# Designing a minibinder against a portal protein

A phenylalanine in a loop between a helix and a strand is the landmark of the portal protein site considered here. The sequence shown may cover just one domain of the protein.

Target: MISSLYKFLNNNPLLVQLIGQNRVFPIFTTDTSKPSLVYNAKSLKAEVSTYEILFSINIIWTNFDTILQIEKILNQLLHFADSSIFCNLDNYIFNSLNAGGTSCIYNPQDKRYEYTINYKITYKEN

Starting binder, 92 residues: GRLIVDINDLNLKLMEILSAAKEEAKEKGEKSGSKIKVSKKEVRRRARELARQVAKEKGDESEEEVDKTFSILAKAFEDRIKSLGNYELVDD

The two are predicted to dock like this:
């Protein structure tokens, strides 16, 4: 599931148009010349065939207005306000919701904001 | 039950709805500080287009099945648009 989300986000036209191609990274990145989306995932539940993860995206950049534009795109892609709709992605069926707990810190050493958005993803293999 | 839709197809239709609303706001000279108005009629039109596409992919294009899928998608688009915070649904 996580690798499918990674590929989906890295190839998404709305994100690519704003931040460039291949700007979504697992855990960390060393490329600081463009906005970076760094993700991690935490398992919340595993039932018989249904899984729940917390998919956290850390947006790292110098311009806060750009960060807010990225957030709007991410919510457009991953905030399913209706739990009766599930999406196909590769061999998975999933729903995704903004779980709240959005946070922002400023790193004065790097002169960048770190803006974290959390998505609760419920999925199963099809 | 649940409706299953390809994520790229769903996001494309949502983007079409929001792009149309942004273009209309620009043509009317609406200020960037106000919520962008989204036509419920446009939402319903795009929801029906996607509903027909889903029905074709499932191999059951009966109007009953299309109408069921349409109702779910129209509500889902409205709910998702409301949740984005910078849009306002309007009756037309």
């Amino acid at each position: 599931m996580i690798s499918s989300l990674y590929k989906f986000l890295n190839n998404n036209p709305l994100l690519v148009q704003l931040i460039g191609q291949n700007r979504v990274f697992p855990i960390f990145t060393t490329d600081t010349s463009k906005p970076s989306l760094v993700y991690n995932a935490k398992s919340l539940k595993a039932e018989v065939s249904t899984y729940e993860i917390l998919f956290s995206i850390n947006i790292i950049w110098t311009n806060f207005d750009t960060i807010l534009q990225i957030e709007k795109i991410l919510n457009q892609l991953l905030h399913f306000a209706d739990s009766s709709i599930f999406c196909n992605l590769d061999n998975y069926i999933f729903n995704s919701l903004n779980a709240g707990g959005t946070s922002c810190i400023y790193n004065p050493q790097d002169k960048r904001y770190e803006y974290t958005i959390n998505y609760k993803i419920t999925y199963k293999e099809n | 039950g649940r409706l299953i839709v390809d994520i790229n197809d769903l996001n494309l239709k949502l983007m079409e709805i929001l792009s149309a609303a942004k273009e209309e706001a620009k043509e009317k000279g609406e200020k960037s500080g106000s919520k962008i108005k989204v036509s419920k009629k446009e939402v319903r039109r795009r929801a029906r287009e996607l509903a027909r596409q889903v029905a074709k992919e499932k191999g059951d294009e009966s109007e009953e099945e299309v109408d069921k899928t349409f109702s779910i998608l129209a509500k889902a688009f409205e709910d998702r648009i409301k949740s984005l915070g910078n849009y306002e649904l309007v009756d037309d």

All structures and binding effects below are computed, and none is measured. Each mutant is made from the best design so far and compared with it.

## Mutant 1: positions 4 and 80

The binder gets tryptophan in place of Ile4, in its first strand, and phenylalanine in place of Arg80, in its third helix. The starting design has no reliably modelled position on the target, so neither old residue has known contacts. On this prediction, the pair would weaken binding. The mutant also fails to settle on the target, leaving no contacts to explain the result, and the starting design is kept.

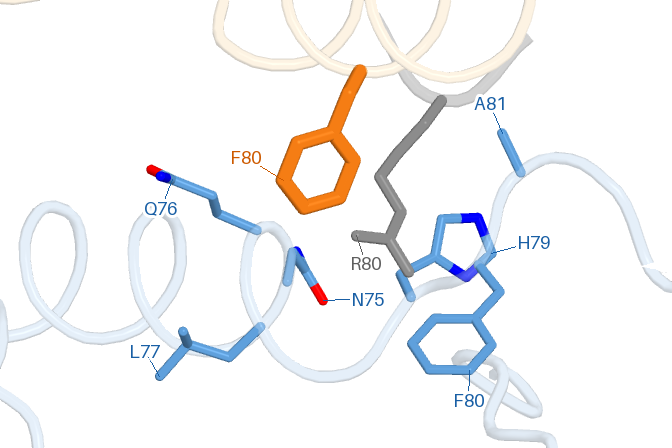
Phenylalanine in place of binder Arg80 near target Asn75, Gln76, His79 and Phe80, with the old side chain gray, the new one orange and target residues blue. Dashes in these pictures mark polar contacts in a single prediction; the text counts only contacts that most of the models share.

## Mutant 2: positions 7 and 80

Phenylalanine goes in place of Ile7, in the binder's first helix, and lysine in place of Arg80, again with no known contacts to start from. The pair is predicted to enhance affinity greatly, and both changes carry forward.

A well-defined complex now appears. Binder Phe7 nestles among target Phe8, Phe80, Cys87, Leu89 and Phe94, and forms a backbone hydrogen bond with target Asn88. Binder Lys80 hydrogen-bonds to the backbone of target Asn75, Gln76 and His79. The ring probably fills a hydrophobic pocket while the amine caps the carbonyls at the end of a target helix, though the credit cannot be divided here.

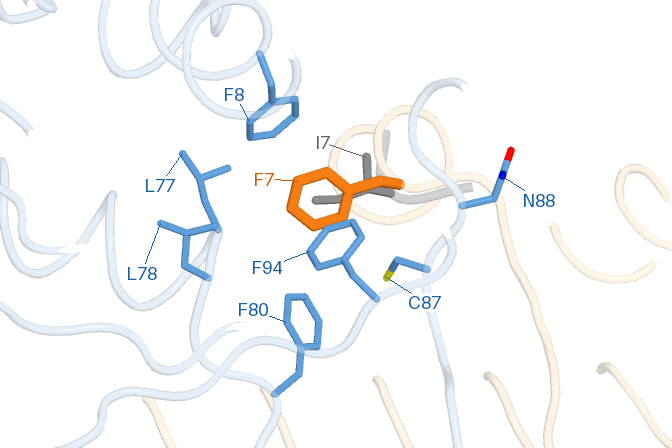
Phenylalanine in place of binder Ile7, with target Phe8, Phe80, Cys87, Asn88 and Phe94.

## Mutant 3: positions 18 and 86

This mutant has histidine in place of Leu18, a first-helix residue resting on target Gln76, and tryptophan in place of Asn86, a loop residue grazing target Lys72. Its modelled association is disfavored relative to the best design so far, and it is dropped. Trp86 lies against target Lys72, but His18 only skims target Leu14 and Gln76. The new contact may not repay the loss of leucine's packing.

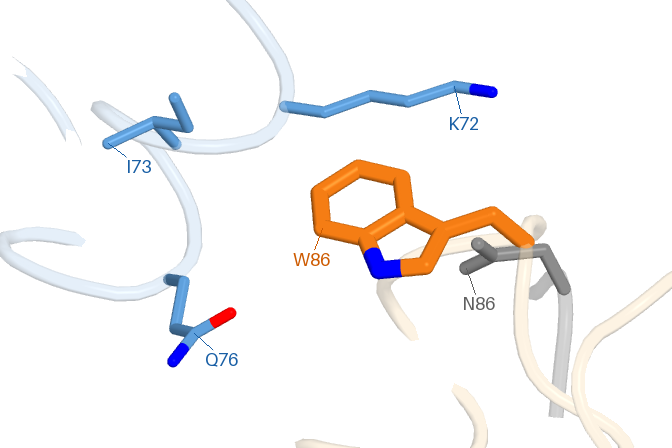
Tryptophan in place of binder Asn86, with target Lys72, Ile73 and Gln76.

## Mutant 4: position 79

The single change is lysine in place of Asp79, which sits in the third helix and just reaches target Asp82. Predicted binding surpasses that of the best design so far, so the lysine stays.

Lys79 packs against target Asp82 and forms a salt bridge with it. Binder Ala76 also meets that aspartate, while binder Leu10 and Ile72 ease away from target Phe80 and Ile85, respectively. Turning a like-charged pair into an oppositely charged one is the likely source of the gain.

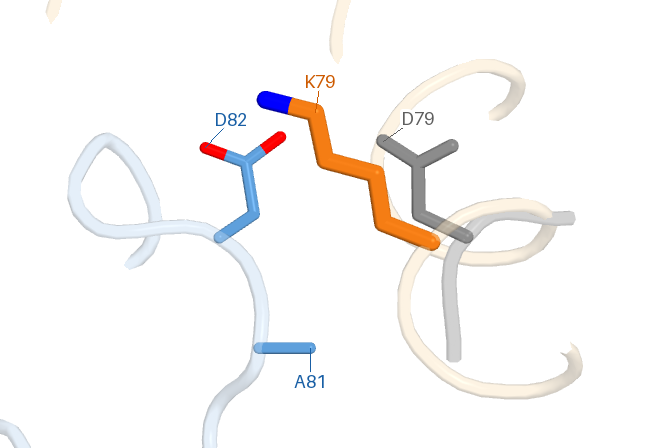
Lysine in place of binder Asp79, with target Ala81 and Asp82.

## Mutant 5: positions 2 and 10

Leucine comes in place of Arg2, a loop residue lying on target Phe86, and glutamate in place of Leu10, which brushes target Ile85 and Cys87 from the first helix. The calculation makes binding much weaker, and neither is kept.

Leu2 holds target Phe86 and adds Ser84, but Glu10 finds no lasting partner. Binder Asn8 leaves target Phe8, and binder Lys80 loses its bond to target Asn75. A charge beside hydrophobic residues is the likelier culprit, although it is not tested alone.

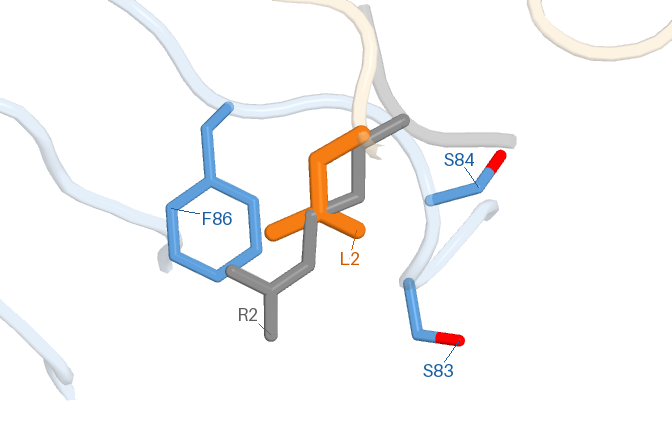
Leucine in place of binder Arg2, with target Ser83, Ser84 and Phe86.

## Mutant 6: positions 8 and 84

Here leucine stands in place of Asn8, which touches target Phe8 from the first helix, and glutamate in place of Leu84, which rests on target Gln76 from the third. The pair sharply reduces computed affinity and is discarded. Leu8 keeps the contact with target Phe8, whereas Glu84 merely grazes target Lys72, Asn75 and Gln76. Lost nonpolar packing at binder position 84 may be responsible.

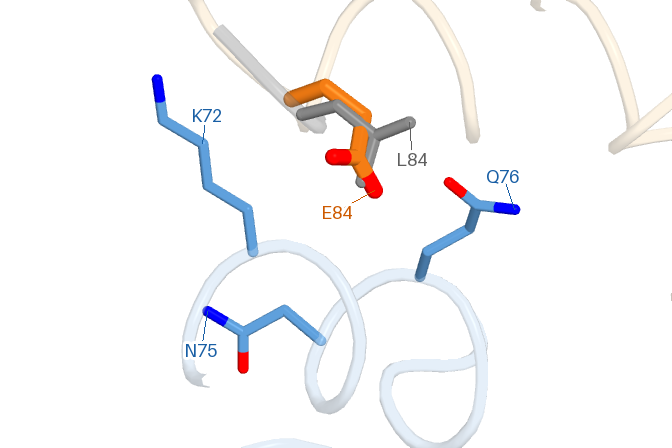
Glutamate in place of binder Leu84, with target Lys72, Asn75 and Gln76.

## Mutant 7: position 84

Lysine in place of Leu84 alters only the residue that rests on target Gln76. The predicted association is strongly disfavored, and leucine remains.

Lys84 hydrogen-bonds to target Gln76, but binder Ala76 comes away from target Asp82 and Ile85, and binder Lys80 loses its bond to target Asn75. Since mutants with either charge here fare badly, the position seems to need nonpolar packing more than a hydrogen bond.

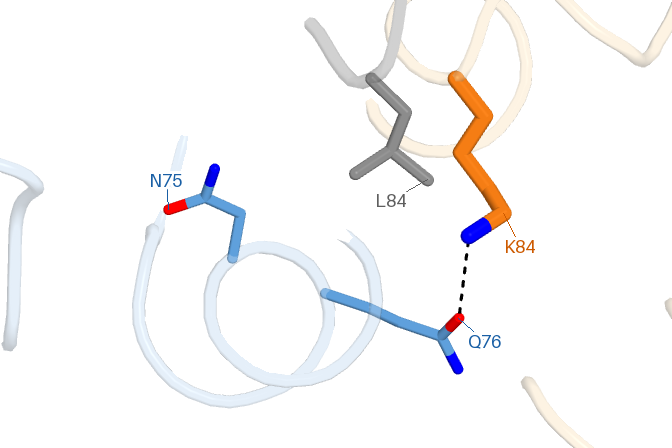
Lysine in place of binder Leu84, with target Asn75 and Gln76.

## Mutant 8: positions 3 and 6

The first strand receives arginine in place of Leu3 and proline in place of Asp6. Binder Leu3 pairs its backbone with target Ser84 and Phe86 and lies on target Ile85, while binder Asp6 hardly reaches target Asn88. Modelled binding trails far behind, and both changes are rejected.

Arg3 retains only a glancing contact with target Phe86, and Pro6 stays marginal at target Asn88. Arginine is a poor partner for isoleucine and proline tends to disrupt strands, so either could explain the lost pairing.

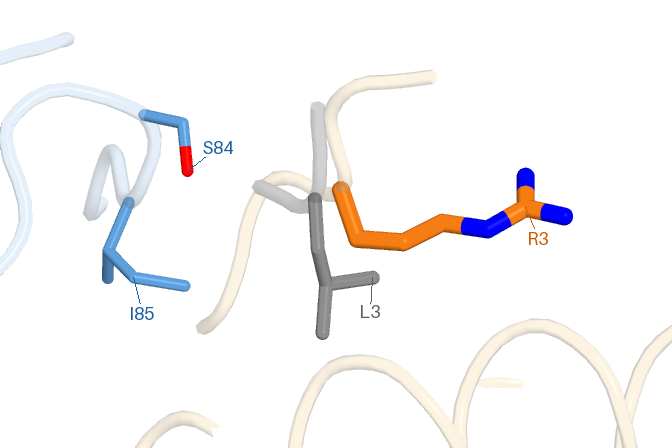
Arginine in place of binder Leu3, with target Ser84 and Ile85.

## Mutant 9: positions 7 and 80

Isoleucine returns in place of Phe7, the pocket residue, and arginine in place of Lys80, which bonds to the target backbone at Asn75, Gln76 and His79. On this prediction, binding would be far weaker, so neither reversal is adopted.

Ile7 still touches target Phe8, Cys87 and Phe94 but misses Phe80 and Leu89. Arg80 packs on target Phe80 and keeps the bonds to target Gln76 and His79, losing Asn75. A less filled pocket and a poorer helix cap may both contribute.

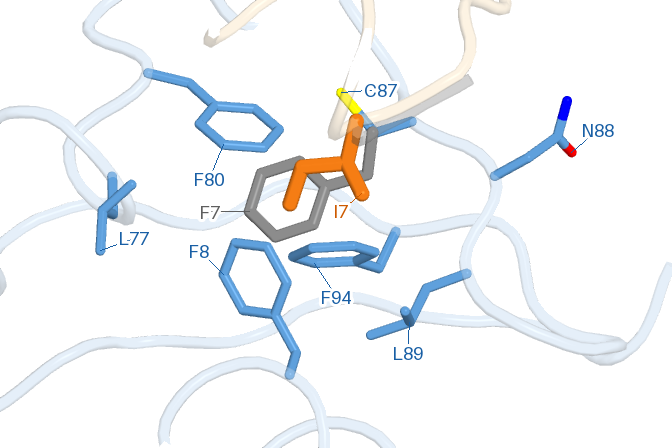
Isoleucine in place of binder Phe7, with target Phe8, Phe80, Cys87, Leu89 and Phe94.

## Mutant 10: positions 57 and 72

Arginine goes in place of Glu57, a second-helix residue with no stable target contact, and methionine in place of Ile72, which skims target Ser84 and Ile85 from the third helix. The pair enhances predicted affinity, and both carry forward. Arg57 has no stable contact either, and Met72 only brushes target Asp82, Ser84 and Ile85. These contacts do not explain the gain.

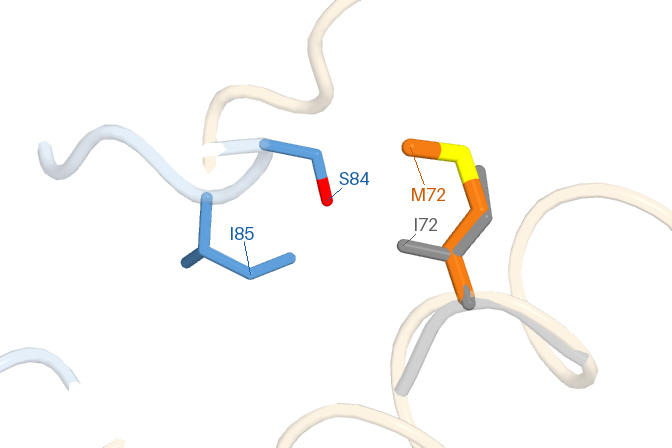
Methionine in place of binder Ile72, with target Ser84 and Ile85.

## Mutant 11: positions 2 and 24

The binder takes tyrosine in place of Arg2, which lies on target Phe86, and aspartate in place of Glu24, a first-helix residue without a steady partner on the target. The computed association is on par with the best design so far, which is retained. Tyr2 covers target Ser84 as well as Phe86, and Asp24 stays out of the interface. The ring apparently does about as much as arginine's long side chain.

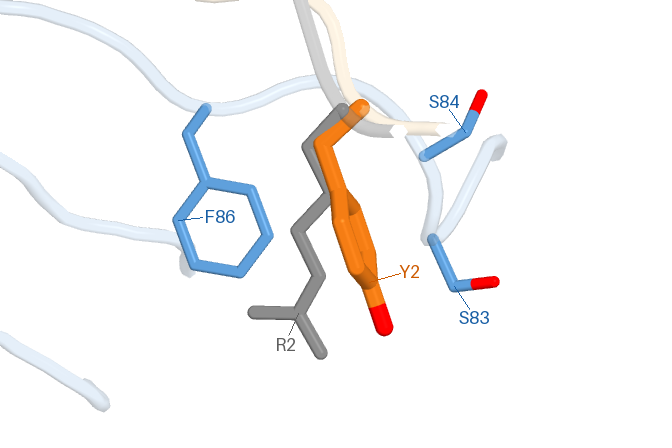
Tyrosine in place of binder Arg2, with target Ser83, Ser84 and Phe86.

## Mutant 12: positions 3 and 79

Glycine in place of Leu3 removes the side chain on target Ile85, and leucine in place of Lys79 removes the charge facing target Asp82. Predicted binding trails that of the best design so far, and the mutant is set aside.

The strand pairing shifts: Gly3 bonds to target Asn88, and binder Ile4 takes over from Val5 opposite target Phe86. Leu79 touches target Asp82 without a salt bridge. Flexible glycine may let the strand slip, but the lost charge could also matter.

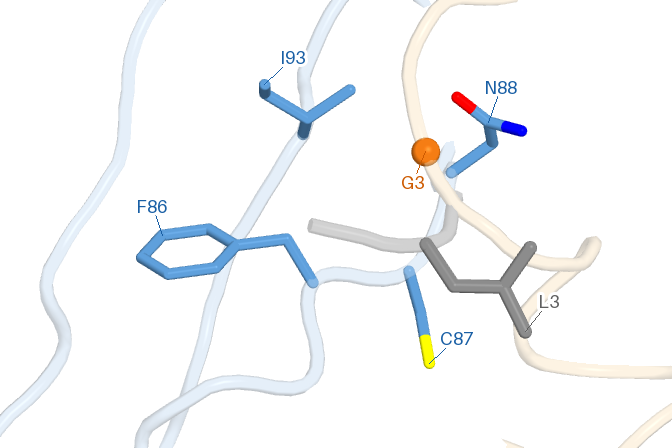
Glycine in place of binder Leu3, with target Phe86, Cys87, Asn88 and Ile93, the old binder laid onto the new pose.

## Mutant 13: positions 3 and 14

Alanine comes in place of Leu3, which lies on target Ile85, and glutamine in place of Leu14, which packs on target Gln76 from the first helix. The model expects weaker binding, so both leucines stay.

Ala3 preserves the backbone pairing but no longer covers target Ile85. Gln14 trades packing for a hydrogen bond to the backbone of target Gln76, and binder Lys80 loses its bond to target Asn75. Reduced hydrophobic contact at either position could account for the decline.

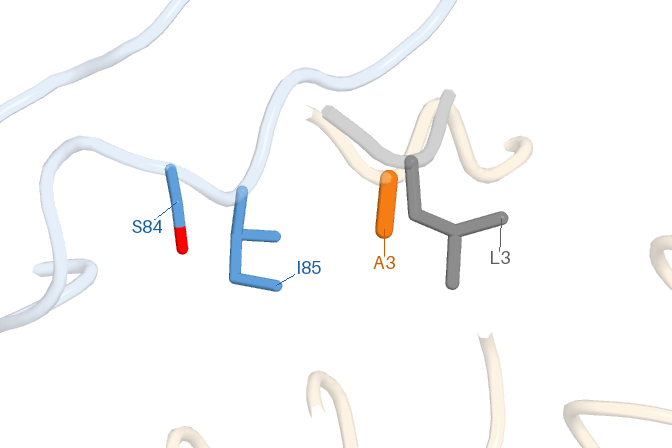
Alanine in place of binder Leu3, with target Ser84 and Ile85.

## Mutant 14: positions 2 and 15

Tyrosine in place of Arg2, beside target Phe86, is combined with glutamine in place of Met15, a first-helix residue on target Leu14. The pair is neutral for predicted affinity and is not taken up. Tyr2 again adds target Ser84, while Gln15 keeps target Leu14 and hydrogen-bonds to target Gln76. The new bond may simply offset the water that glutamine must shed.

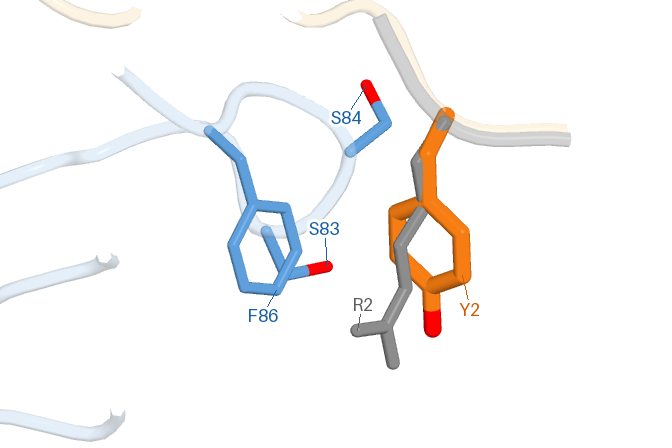
Tyrosine in place of binder Arg2, near target Ser83, Ser84 and Phe86.

## Mutant 15: positions 65 and 69

The third helix gets arginine in place of Glu65 and isoleucine in place of Thr69, neither of which holds a target contact. The modelled association matches that of the best design so far, which stands. The new residues also make no lasting contact, probably because they are too far from the interface.

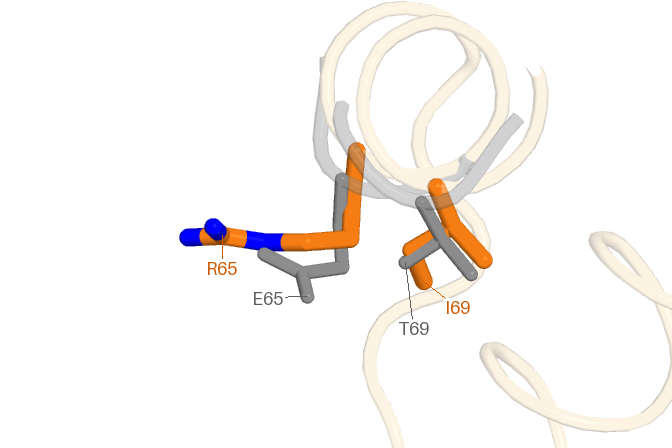
Arginine in place of binder Glu65 and isoleucine in place of binder Thr69, with no target residue close enough to draw.

## Mutant 16: position 7

Alanine in place of Phe7 removes the ring from the target's hydrophobic pocket. Computed binding falls far behind, and phenylalanine is retained.

Ala7 keeps the backbone bond to target Asn88 and touches target Phe8, Cys87 and Leu89, but cannot reach Phe80 or Phe94. This lone change shows that the side chain matters in the model, most likely because it spans the pocket. Both alanine and isoleucine miss target Phe80.

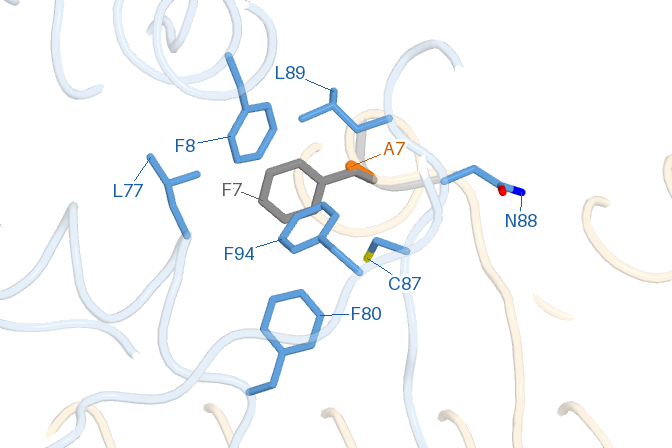
Alanine in place of binder Phe7, with target Phe8, Phe80, Cys87, Leu89 and Phe94.

## Mutant 17: positions 72 and 76

Glutamine goes in place of Met72, which brushes target Asp82, Ser84 and Ile85, and leucine in place of Ala76, which packs on target Asp82 and Ile85 from the third helix. On this prediction, binding would be about the same, and neither is adopted.

Gln72 only grazes target Ser84, and Leu76 keeps target Ile85. Binder Lys79 loses its salt bridge, while binder Lys80 and Leu84 gain packing on target Gln76 and Leu14, respectively. These gains may compensate, or the benefit of Lys79 may come partly from removing aspartate's repulsion.

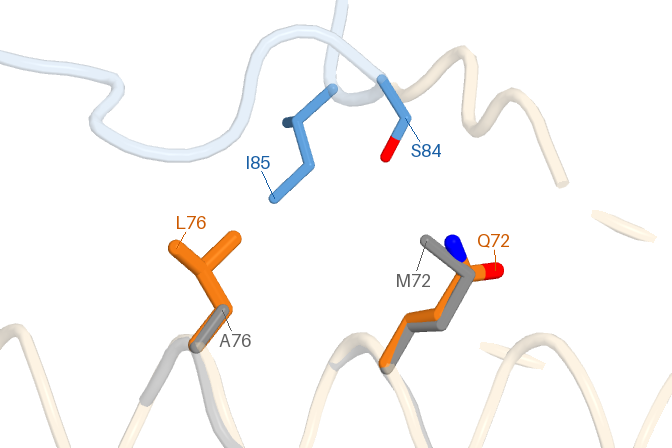
Leucine in place of binder Ala76 and glutamine in place of binder Met72, with target Ser84 and Ile85, the old binder laid onto the new pose.

## Mutant 18: position 2

Tyrosine in place of Arg2, the residue on target Phe86, now appears alone. The change is neutral for computed affinity, so arginine stays. Tyr2 once more touches target Ser84 and Phe86, suggesting that this position needs no positive charge and gains little from extra contact.

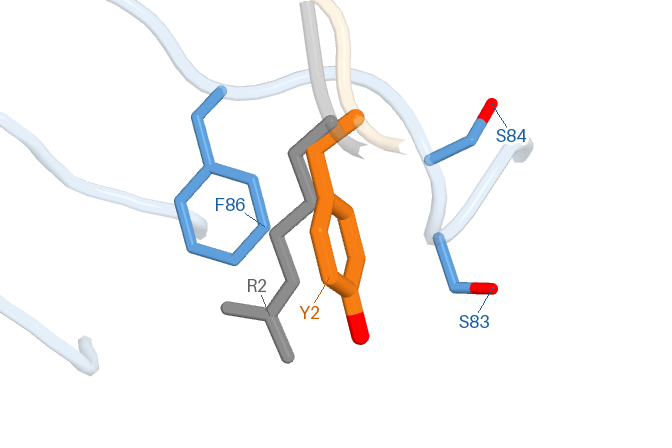
Tyrosine in place of binder Arg2, beside target Ser83, Ser84 and Phe86.

## Mutant 19: positions 5 and 7

This mutant has leucine in place of Val5, whose backbone pairs with target Phe86 and Asn88, and glutamate in place of Phe7, the pocket residue. The predicted association is heavily disfavored, and both are discarded. The binder no longer takes a reliable position on the target. The cost of burying a carboxylate among hydrophobic residues is the probable cause, though Leu5 may contribute.

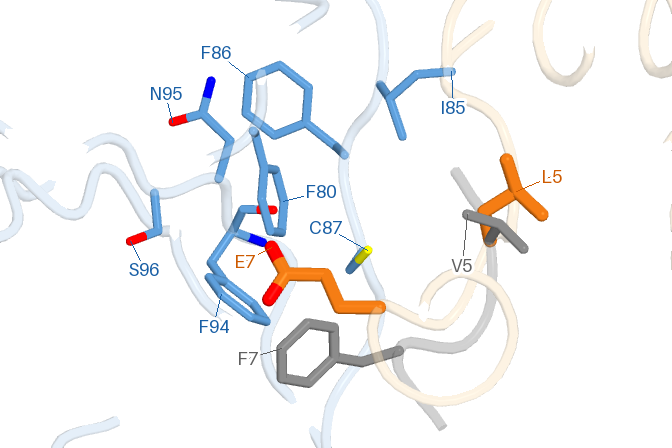
Glutamate in place of binder Phe7 and leucine in place of binder Val5, with target Phe80, Ile85, Phe86, Cys87 and Phe94, the mutant laid onto the earlier design's pose.

## The resulting design

The best design overall is mutant 10, which differs from the start by Phe7, Arg57, Met72, Lys79 and Lys80. Its interface is modelled with confidence, and its predicted binding is far stronger than that of the starting design.

Final binder: GRLIVDFNDLNLKLMEILSAAKEEAKEKGEKSGSKIKVSKKEVRRRARELARQVAKRKGDESEEEVDKTFSMLAKAFEKKIKSLGNYELVDD

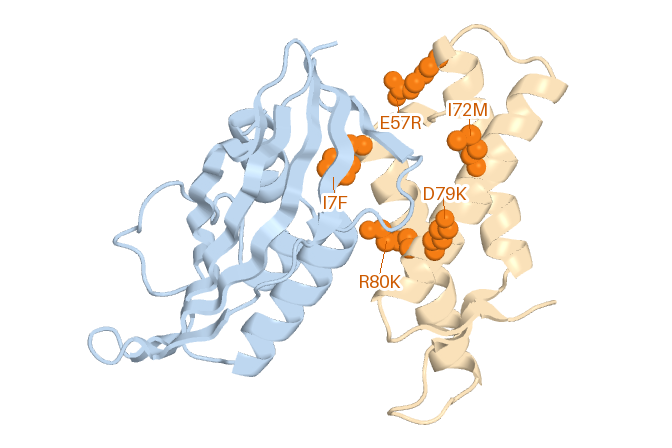
The whole final complex, with the target pale blue, the binder pale orange and the side chains that differ from the start as orange spheres.

## What this target wants from a binder

The predictions favor phenylalanine at binder position 7, filling the pocket of target Phe8, Phe80, Cys87, Leu89 and Phe94. Beside it, they favor a strand whose positions 3 and 5 pair with the backbone of target Ser84, Phe86 and Asn88, with Leu3 covering target Ile85.

On the binder's third helix, the favored residues are Lys79 facing target Asp82 and Leu84 against target Gln76. Lys80 caps the target helix, though its contribution is never isolated. Paired changes also hint that binder positions 10, 14 and 18 should stay hydrophobic.

The predictions argue against a small or charged residue at binder position 7, an acid at 79, a charge at 84, and changes that disturb the strand pairing. Trading nonpolar packing for a single hydrogen bond brings no predicted benefit in these mutants, while binder positions 2, 15, 24, 65 and 69 tolerate the replacements tried in otherwise intact interfaces.